# Shaping a nanobody against an Mth938-like protein

The target is an Mth938-like domain-containing protein from Planctomycetota, possibly one domain of a longer chain. The binder is a nanobody (VHH). All structures and outcomes here are computed predictions, plausible but not checked by experiment.

Target sequence: MHIDSYQFGKIVIDGQSYTSDLIVLGDSVQADWWRKQGHSLTVEDLQTILKVKPSILVVGCGASGQMEVPDQTRQILKQHNIQIETFDSYKAVQKFNEFSEAGVNVAAAIHLTC

Starting nanobody: EVQLVESGGGLVQPGGSLTLSCAASGFTFSTYSMAWYRQAPGKKRELVAGINKRGKTAYMDSVKGRFTISRDNAKNSVYLQMNSLRAEDTAVYYCAAGPEGRLSNIYWGQGTLVTVSS

Co-folded model of the target and the binder:
Amino acid sequence: MHIDSYQFGKIVIDGQSYTSDLIVLGDSVQADWWRKQGHSLTVEDLQTILKVKPSILVVGCGASGQMEVPDQTRQILKQHNIQIETFDSYKAVQKFNEFSEAGVNVAAAIHLTC
Amino acid sequence: EVQLVESGGGLVQPGGSLTLSCAASGFTFSTYSMAWYRQAPGKKRELVAGINKRGKTAYMDSVKGRFTISRDNAKNSVYLQMNSLRAEDTAVYYCAAGPEGRLSNIYWGQGTLVTVSS
Repeated sequence: MHIDSYQFGKIVIDGQSYTSDLIVLGDSVQADWWRKQGHSLTVEDLQTILKVKPSILVVGCGASGQMEVPDQTRQILKQHNIQIETFDSYKAVQKFNEFSEAGVNVAAAIHLTC
Repeated sequence: EVQLVESGGGLVQPGGSLTLSCAASGFTFSTYSMAWYRQAPGKKRELVAGINKRGKTAYMDSVKGRFTISRDNAKNSVYLQMNSLRAEDTAVYYCAAGPEGRLSNIYWGQGTLVTVSS
């Protein structure tokens, strides 16, 4: 899976455009991904990640990086042996492609807007 | 039989450097992705860096700029150059291998201990 481009509110992945928040996996996209609280990423929002168990989750916290990832969420991911790195969504796209191209088991959860 | 054998671990001062090596046998090394993991005392094993068959690399932010992963397909070996070492880099370092495009890391070495202490 390769992220071709990202701009505010739009992401292109393997030639397909998306305008809603999403999770990118190694071989698929979970489109129309919704968080229960729009500015905060909770474990409830990451059930696919807990099932897939990537080695690393890259979180795109919005174009300006303002979405929060609470300590509880980080701790639960750590308990499941999932490392997490958080960035604004422009950098998150770059990091996902780097890990994916290097052969690392990586997933991304990307907030496309603010 | 597949073997991954790490070497090069030891005691080093903070700010120092160390090179880890991993010699691979029993599979077609040039077609596999390779990675280094580490496990600090009392912690879970964590990814450090990965490299695919074509030499593309990725690093965890905690080591980026200080560590360099490389491979030599003629020697069936992968390396981890560690510079500017810190106490938090103290861990057992493991070499891992997985098929290209699949990152399950099917094969693991026994590990080599790196201790960073004054």

The site includes a helix carrying target Lys95, Glu98, Phe99, Glu101 and Ala102, the loop from Gly103 to Asn105 that follows it, and the strand residues Ile56, Gln83 and Glu85. The nanobody meets the helix largely with CDR2, the loop with CDR3 and the strands with its framework.

Residues are numbered sequentially along each chain, not by an antibody scheme. Every mutation is in the nanobody, and each trial is built on and compared with the running best, initially the starting design.

## CDR2 along the target helix

Problem: What does Tyr59Trp, at the end of CDR2, do to the design?

Solution: It is predicted to weaken binding. Tyr59 hydrogen-bonds through its backbone to target Lys95, whereas the tryptophan variant has no reliable placement on the target. Tryptophan offers the same backbone, so its larger ring may be the difficulty, though the contacts do not show why.

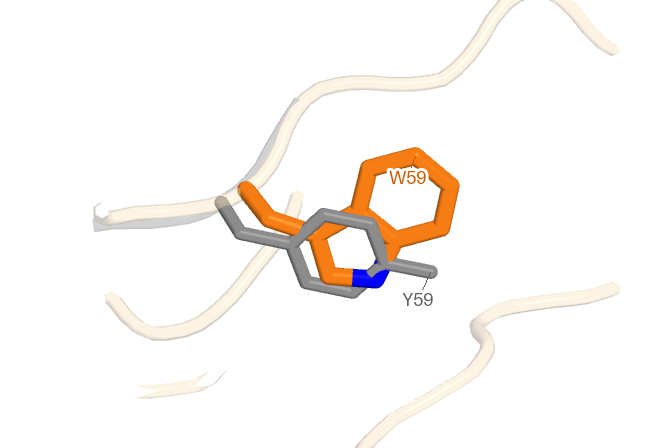
Tyr59Trp is shown with the old side chain gray and the new one orange; target residues, blue in close-ups, are too distant to be drawn here. Throughout, dashed lines are the polar contacts of just the one model drawn; the discussion ignores those that don't recur across predictions.

Problem: How does the neighboring mutation Ala58Val fare?

Solution: The calculation disfavors it. The methyl group of Ala58 rests against target Glu98 and Phe99, and with valine the binding arrangement becomes uncertain. A branched side chain probably needs more room than the helix leaves.

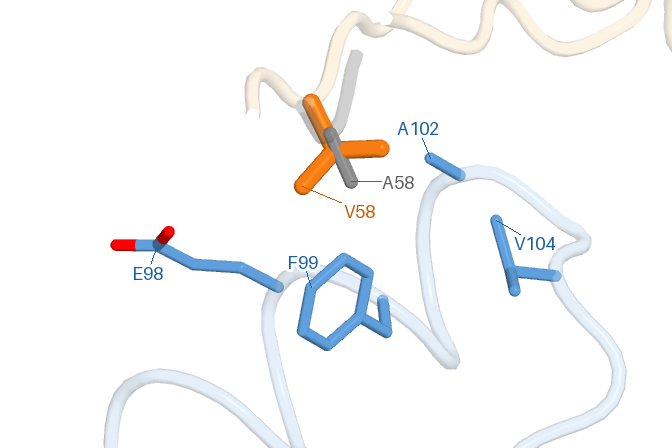
Ala58Val is shown with target Glu98, Phe99, Ala102 and Val104.

Problem: Does Lys56Arg, an exchange of one positive side chain for another, matter?

Solution: It is predicted to be harmless, with no real gain, and is not kept. Lysine lies against target Glu101, and arginine keeps that contact while adding a salt bridge. Surface charge pairs compete with water, which may be why this one brings so little.

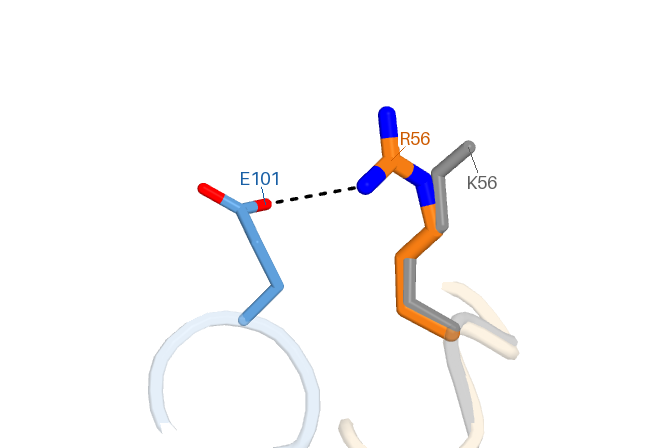
Lys56Arg is shown beside target Glu101.

Problem: What follows from Gly50Arg, at the start of CDR2?

Solution: Binding is predicted to be greatly impaired. Gly50 only grazes target Ala102 and Val104, and the arginine variant cannot be placed with confidence. The space beside these nonpolar residues is probably unsuited to a long, charged side chain.

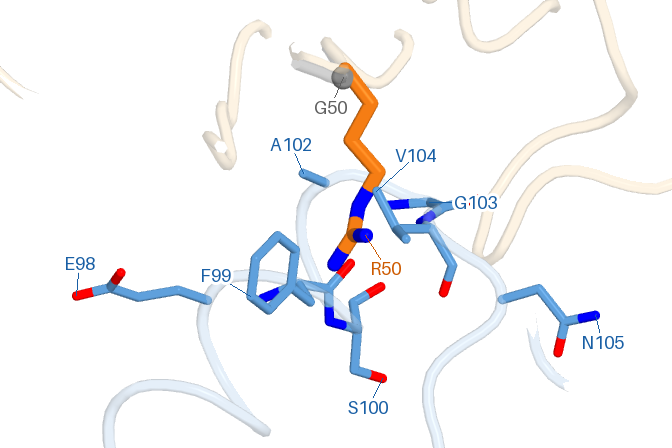
Gly50Arg is laid onto the earlier design's pose, near target Glu98, Phe99, Ala102 and Val104.

Problem: What happens when Asn52Leu makes a polar CDR2 position hydrophobic?

Solution: The mutation is predicted to be very harmful. Asn52 sits against target Ala102, shares a backbone-to-backbone hydrogen bond with it, and also bonds to the backbone of target Glu101. With leucine, no dependable complex emerges. A bulky nonpolar group likely fits poorly against these polar backbone atoms.

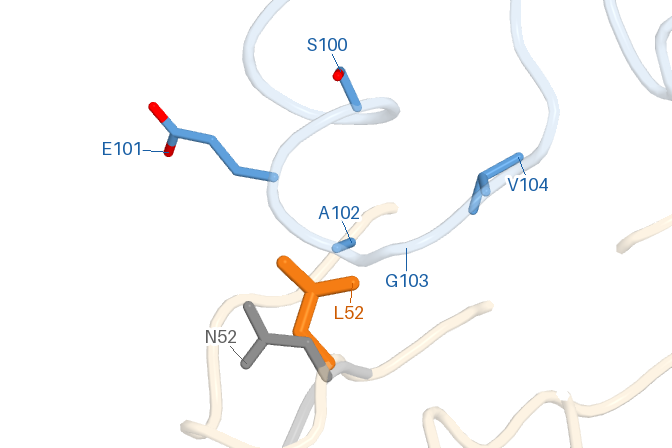
Asn52Leu is overlaid on the earlier pose, with target Glu101, Ala102 and Gly103.

Problem: How does the design respond to Ala58Leu?

Solution: It is strongly disfavored by the calculation. The close fit of alanine against target Glu98 and Phe99 gives way to an uncertain pose. Leucine often pairs well with phenylalanine, but here its size seems to outweigh its hydrophobic character.

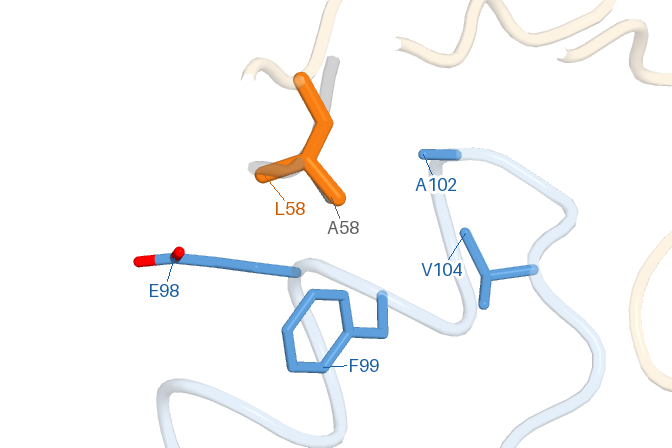
Ala58Leu appears with target Glu98, Phe99, Ala102 and Val104.

Problem: What is the effect of Lys56Ser, which shortens the side chain and removes its charge?

Solution: Predicted binding is about the same, so the starting design remains the running best. Serine still touches target Glu101, which gains a hydrogen bond and packing from binder Asn52 and a salt bridge from binder Arg54. These neighbors may make up for the missing lysine.

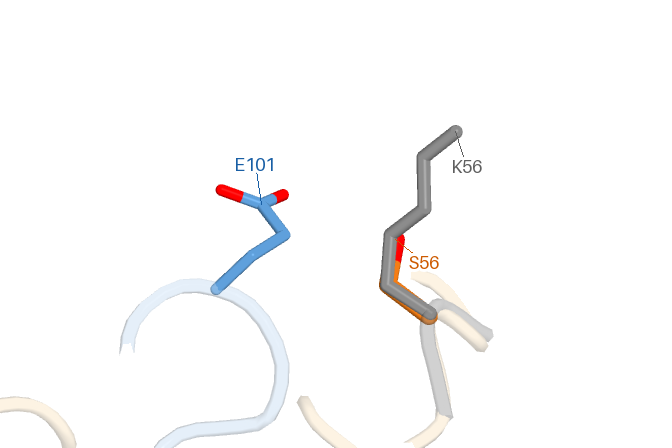
Lys56Ser is shown next to target Glu101.

Problem: What comes of placing two aromatic residues in CDR2, with Ile51Tyr and Ala58Trp?

Solution: Together they are predicted to weaken binding severely. Ile51 only brushes target Ala102, while Ala58 sits against target Glu98 and Phe99; the double mutant has no trustworthy pose. Crowding at position 58 would fit the earlier trials, but the two effects cannot be separated.

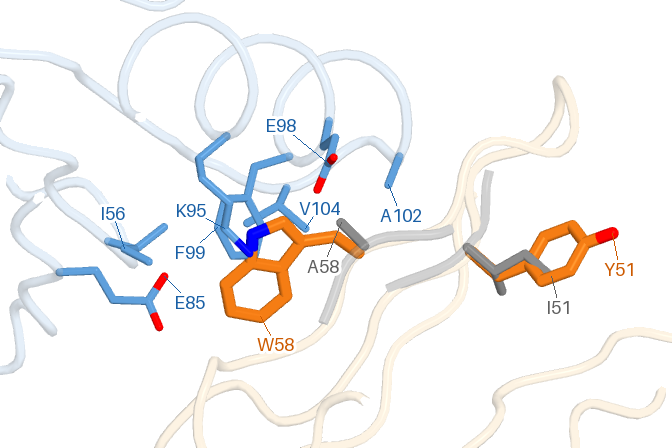
Ile51Tyr and Ala58Trp are laid onto the earlier pose, near target Lys95, Glu98, Phe99 and Ala102.

## CDR2 around target Ala102

Problem: What does Gly50Ser, which adds a small polar side chain, do?

Solution: It is predicted to improve binding and joins the running best. Like glycine, serine makes only glancing contact with target Ala102 and Val104. Elsewhere, binder Leu47 gains packing against target Ile56, while binder Tyr37 loses its hydrogen bond to target Ser55 and binder Asn52 loses its backbone bond to target Ala102. Serine apparently fits where arginine does not, but these mixed changes do not clearly explain the gain.

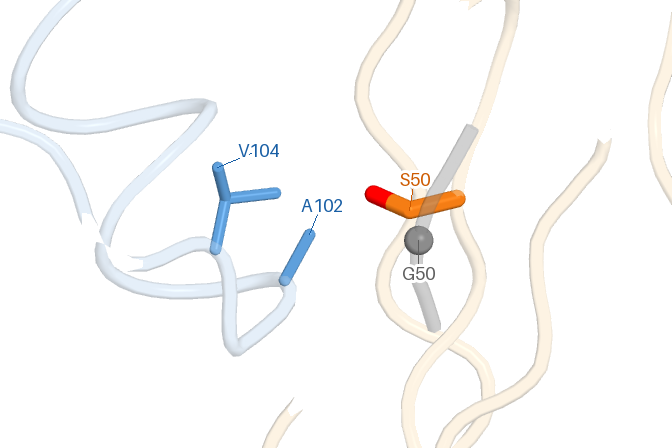
Gly50Ser is shown with target Ala102 and Val104.

Problem: With Ser50 in place, how do Asn52Ser and Lys56Arg fare together?

Solution: The pair is predicted to strengthen binding greatly, and both are carried forward. Ser52 gives up asparagine's hydrogen bond to the backbone of target Glu101, but stays against target Ala102 and restores the backbone-to-backbone bond with it. Arg56 rests on target Glu101, which lysine only skims in the preceding design. The smaller serine may let the two backbones meet more closely. Lys56Arg alone is neutral in the starting design, but neither mutation is tested singly here, so the credit belongs to the pair.

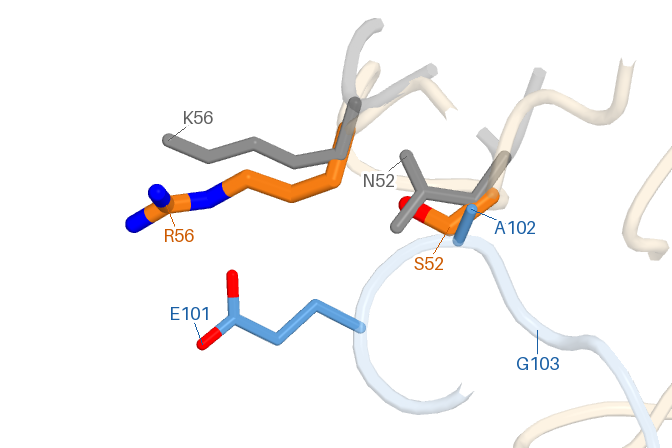
Asn52Ser and Lys56Arg are shown with target Glu101, Ala102 and Gly103.

Problem: What if Ser50Gly now restores the original glycine?

Solution: The reversal is predicted to be very harmful, so serine stays. In the running best, Ser50 now hydrogen-bonds to the backbone of target Ala102, whereas glycine has no hydroxyl and scarcely reaches target Ala102 and Val104. Binder Met60 gains contact with target Gln83, and binder Asp61 a backbone hydrogen bond to target Glu85, apparently without offsetting the loss. A residue's role can change as its neighbors change.

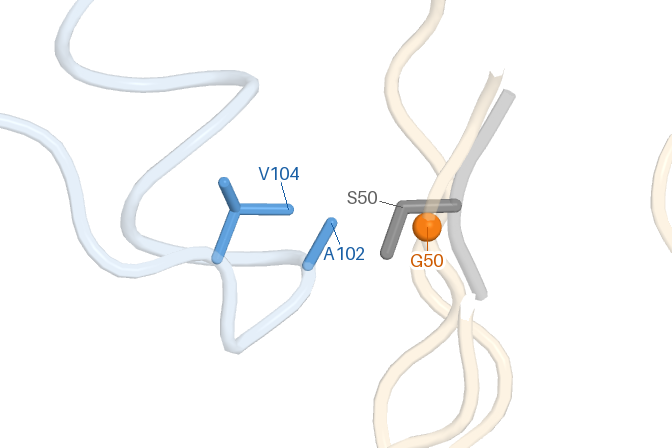
Ser50Gly appears beside target Ala102 and Val104.

Problem: How does Ala58Thr, which brings a hydroxyl to position 58, turn out?

Solution: The calculation heavily disfavors it. Alanine nestles against target Glu98 and Phe99, but the threonine variant finds no convincing placement. Threonine is branched like valine, so size is again the likely obstacle, whatever the polarity.

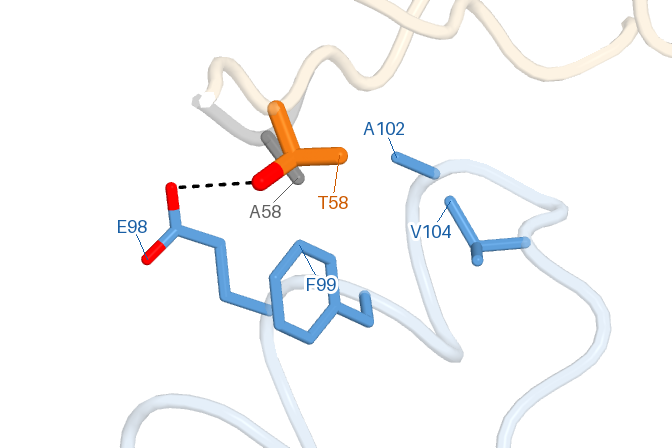
Ala58Thr is drawn with target Glu98, Phe99, Ala102 and Val104.

## The target helix and its adjoining loop

Problem: What results from combining Ser50Trp in CDR2 with Leu103Ser in CDR3?

Solution: A large weakening of binding is predicted. Beforehand, binder Ser50 bonds to the backbone of target Ala102 and binder Leu103 lightly touches target Asn105; afterward, the pose is unreliable. Tryptophan removes the hydroxyl and probably crowds the helix, although a cost from Leu103Ser cannot be excluded.

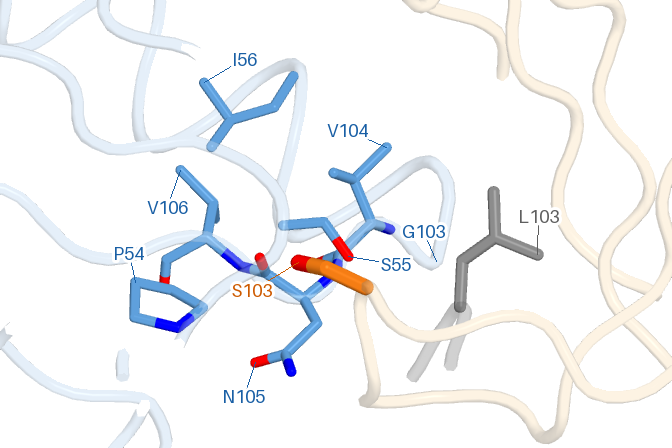
Leu103Ser is overlaid on the earlier pose, with target Ser55, Ile56, Gly103, Val104 and Asn105.

Problem: What does Thr57Phe do in CDR2?

Solution: It is predicted to impair binding. Both residues make only marginal contact with target Glu98 and Ala102, so the ring finds no substantial packing there. In the framework, binder Lys44 gains a hydrogen bond to target Asn81, and binder Glu46 and Met60 gain contact with target Gln83 and Ile56, respectively. These additions leave the decline unexplained.

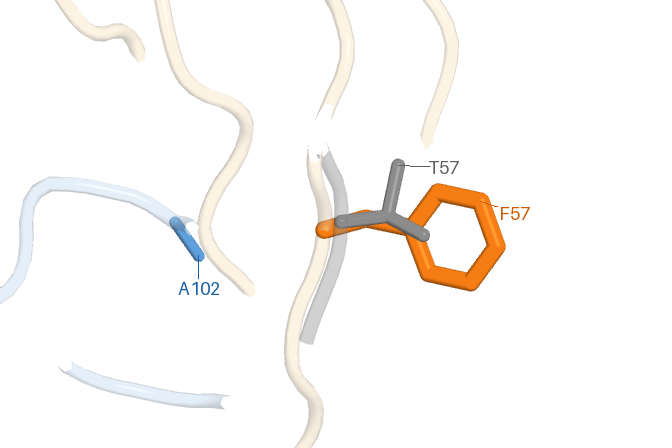
Thr57Phe is shown near target Ala102.

Problem: How do the adjacent mutations Ala58Asn and Tyr59Glu affect the design?

Solution: They are strongly disfavored by the calculation. Ala58 lies against target Glu98 and Phe99, and the Tyr59 backbone bonds to target Lys95, but the variant has no well-defined pose. Asparagine may be too large, and glutamate may be repelled by target Glu98. The trial isolates neither effect.

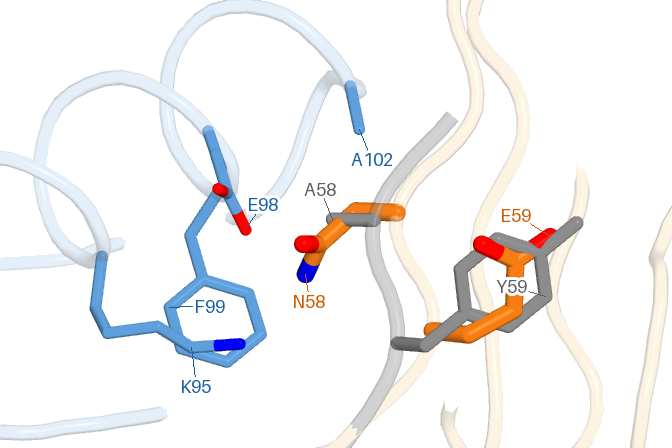
Ala58Asn and Tyr59Glu are laid onto the earlier pose, with target Lys95, Glu98, Phe99 and Ala102.

Problem: What happens with Ile51Phe, a swap between hydrophobic residues in CDR2?

Solution: This mutation is predicted to impair binding sharply. Either side chain hardly meets target Ala102. However, binder Ser52 loses its backbone bond to that residue and binder Met60 loses contact with target Phe99, while binder Asp61 gains contact with target Phe87. The ring may act indirectly, by shifting how CDR2 sits.

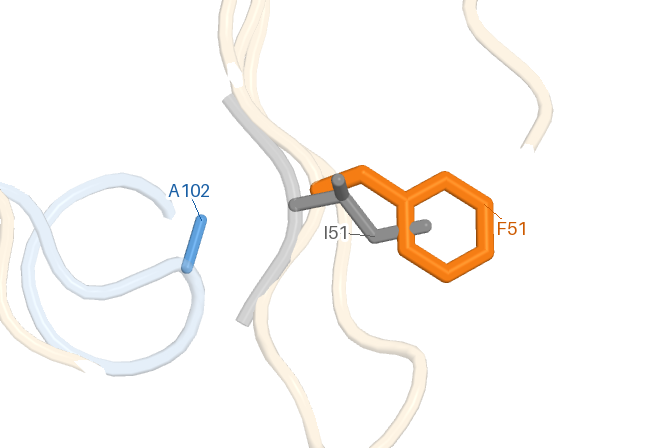
Ile51Phe is shown near target Ala102.

## CDR3 and the target loop

Problem: What is the effect of Ser104Gly in CDR3?

Solution: It is predicted to be helpful and enters the running best. Serine grazes target Asn105, and glycine similarly grazes target Ser55 and Asn105. The clearer change is nearby, where binder Glu100 now settles against target Gly103. Glycine's backbone freedom may let CDR3 adopt a better-fitting shape.

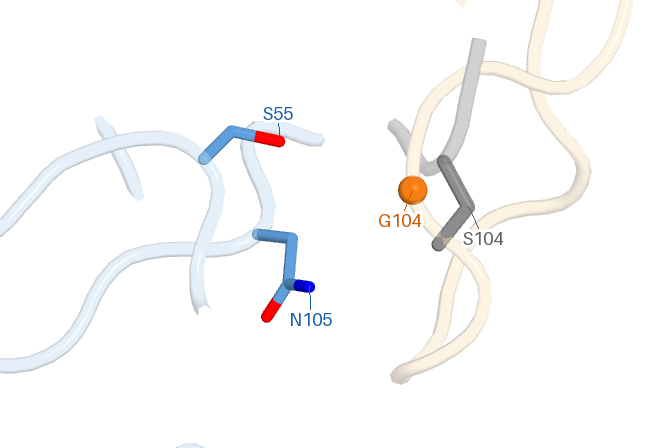
Ser104Gly is shown with target Ser55 and Asn105.

Problem: How does Glu100Thr, in the same loop, fare?

Solution: Binding is predicted to weaken, so glutamate stays. Binder Glu100 leans on target Gly103, whereas threonine makes no consistent target contact. Since that glycine carries no charge, the loss probably reflects threonine's shorter reach.

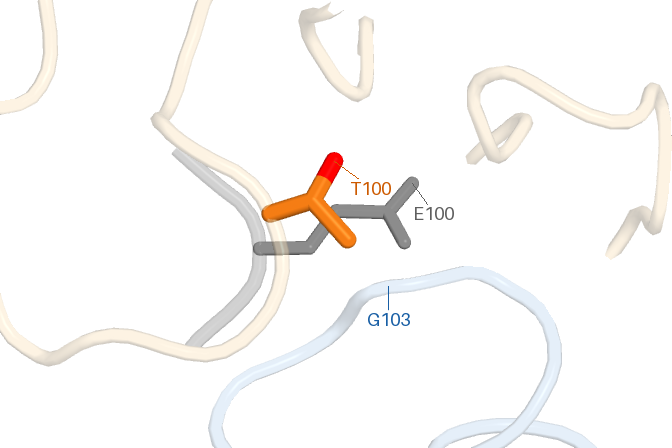
Glu100Thr appears with target Gly103.

Problem: What if Gly98Asn accompanies Glu100Thr in CDR3?

Solution: The combination is predicted to be harmful and is not kept. Binder position 98 has no lasting target contact as either residue. Position 100 again loses touch with target Gly103, and binder Arg102 loses its backbone hydrogen bond to target Asn105. Glu100Thr could account for the decline by itself, and Gly98Asn shows no sign of rescuing it.

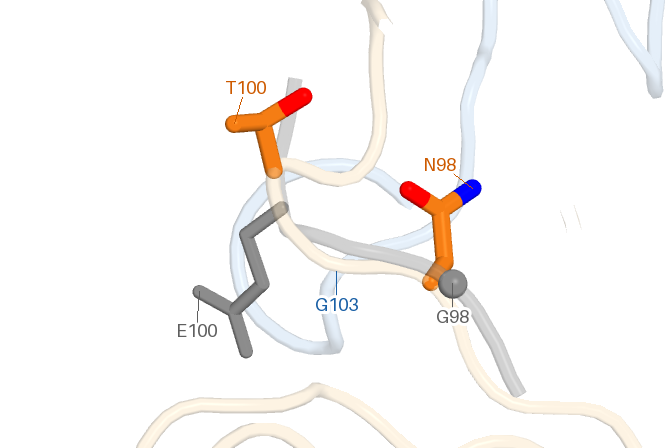
Gly98Asn and Glu100Thr are shown with target Gly103.

## The whole interface

The best design overall carries Gly50Ser, Asn52Ser, Lys56Arg and Ser104Gly. The calculation strongly favors it over the starting nanobody and models its interface with confidence.

Final nanobody: EVQLVESGGGLVQPGGSLTLSCAASGFTFSTYSMAWYRQAPGKKRELVASISKRGRTAYMDSVKGRFTISRDNAKNSVYLQMNSLRAEDTAVYYCAAGPEGRLGNIYWGQGTLVTVSS

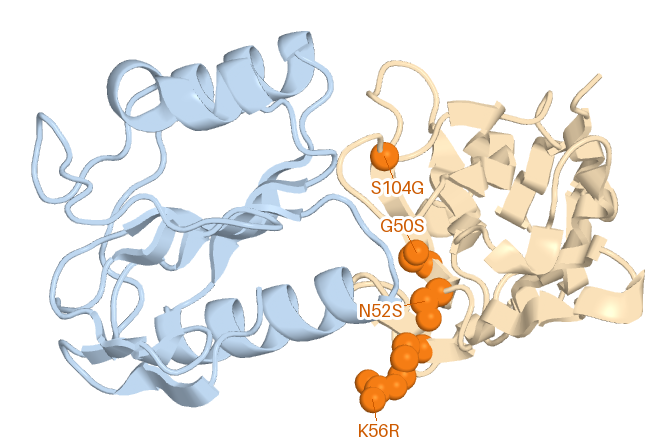
The final complex shows the target in pale blue and the binder in pale orange, with side chains that differ from the start as orange spheres.

The predictions favor small CDR2 side chains against the target helix. Serines at binder positions 50 and 52 both hydrogen-bond to the backbone of target Ala102, the first through its hydroxyl and the second through its own backbone. Binder Ala58 fits against target Glu98 and Phe99. Position 56 appears more tolerant, with arginine forming a salt bridge to target Glu101. In CDR3, the predictions favor a flexible glycine at 104 and the reach of glutamate at 100.

Unmutated residues complete the modelled interface, although their alternatives are untested. Binder Leu47 and Met60 provide hydrophobic packing around target Phe99. Salt bridges join binder Asp61 to target Lys91 and Lys95, binder Lys64 to target Glu98, and binder Arg102 to target Asp27.

The main thing to avoid is added bulk in CDR2. Every variant that enlarges Ala58 is disfavored, as are those with large residues at 50, leucine at 52, phenylalanine at 51 or 57, or tryptophan at 59. By these predictions, the target prefers a compact CDR2 surface that comes close enough to hydrogen-bond with its backbone.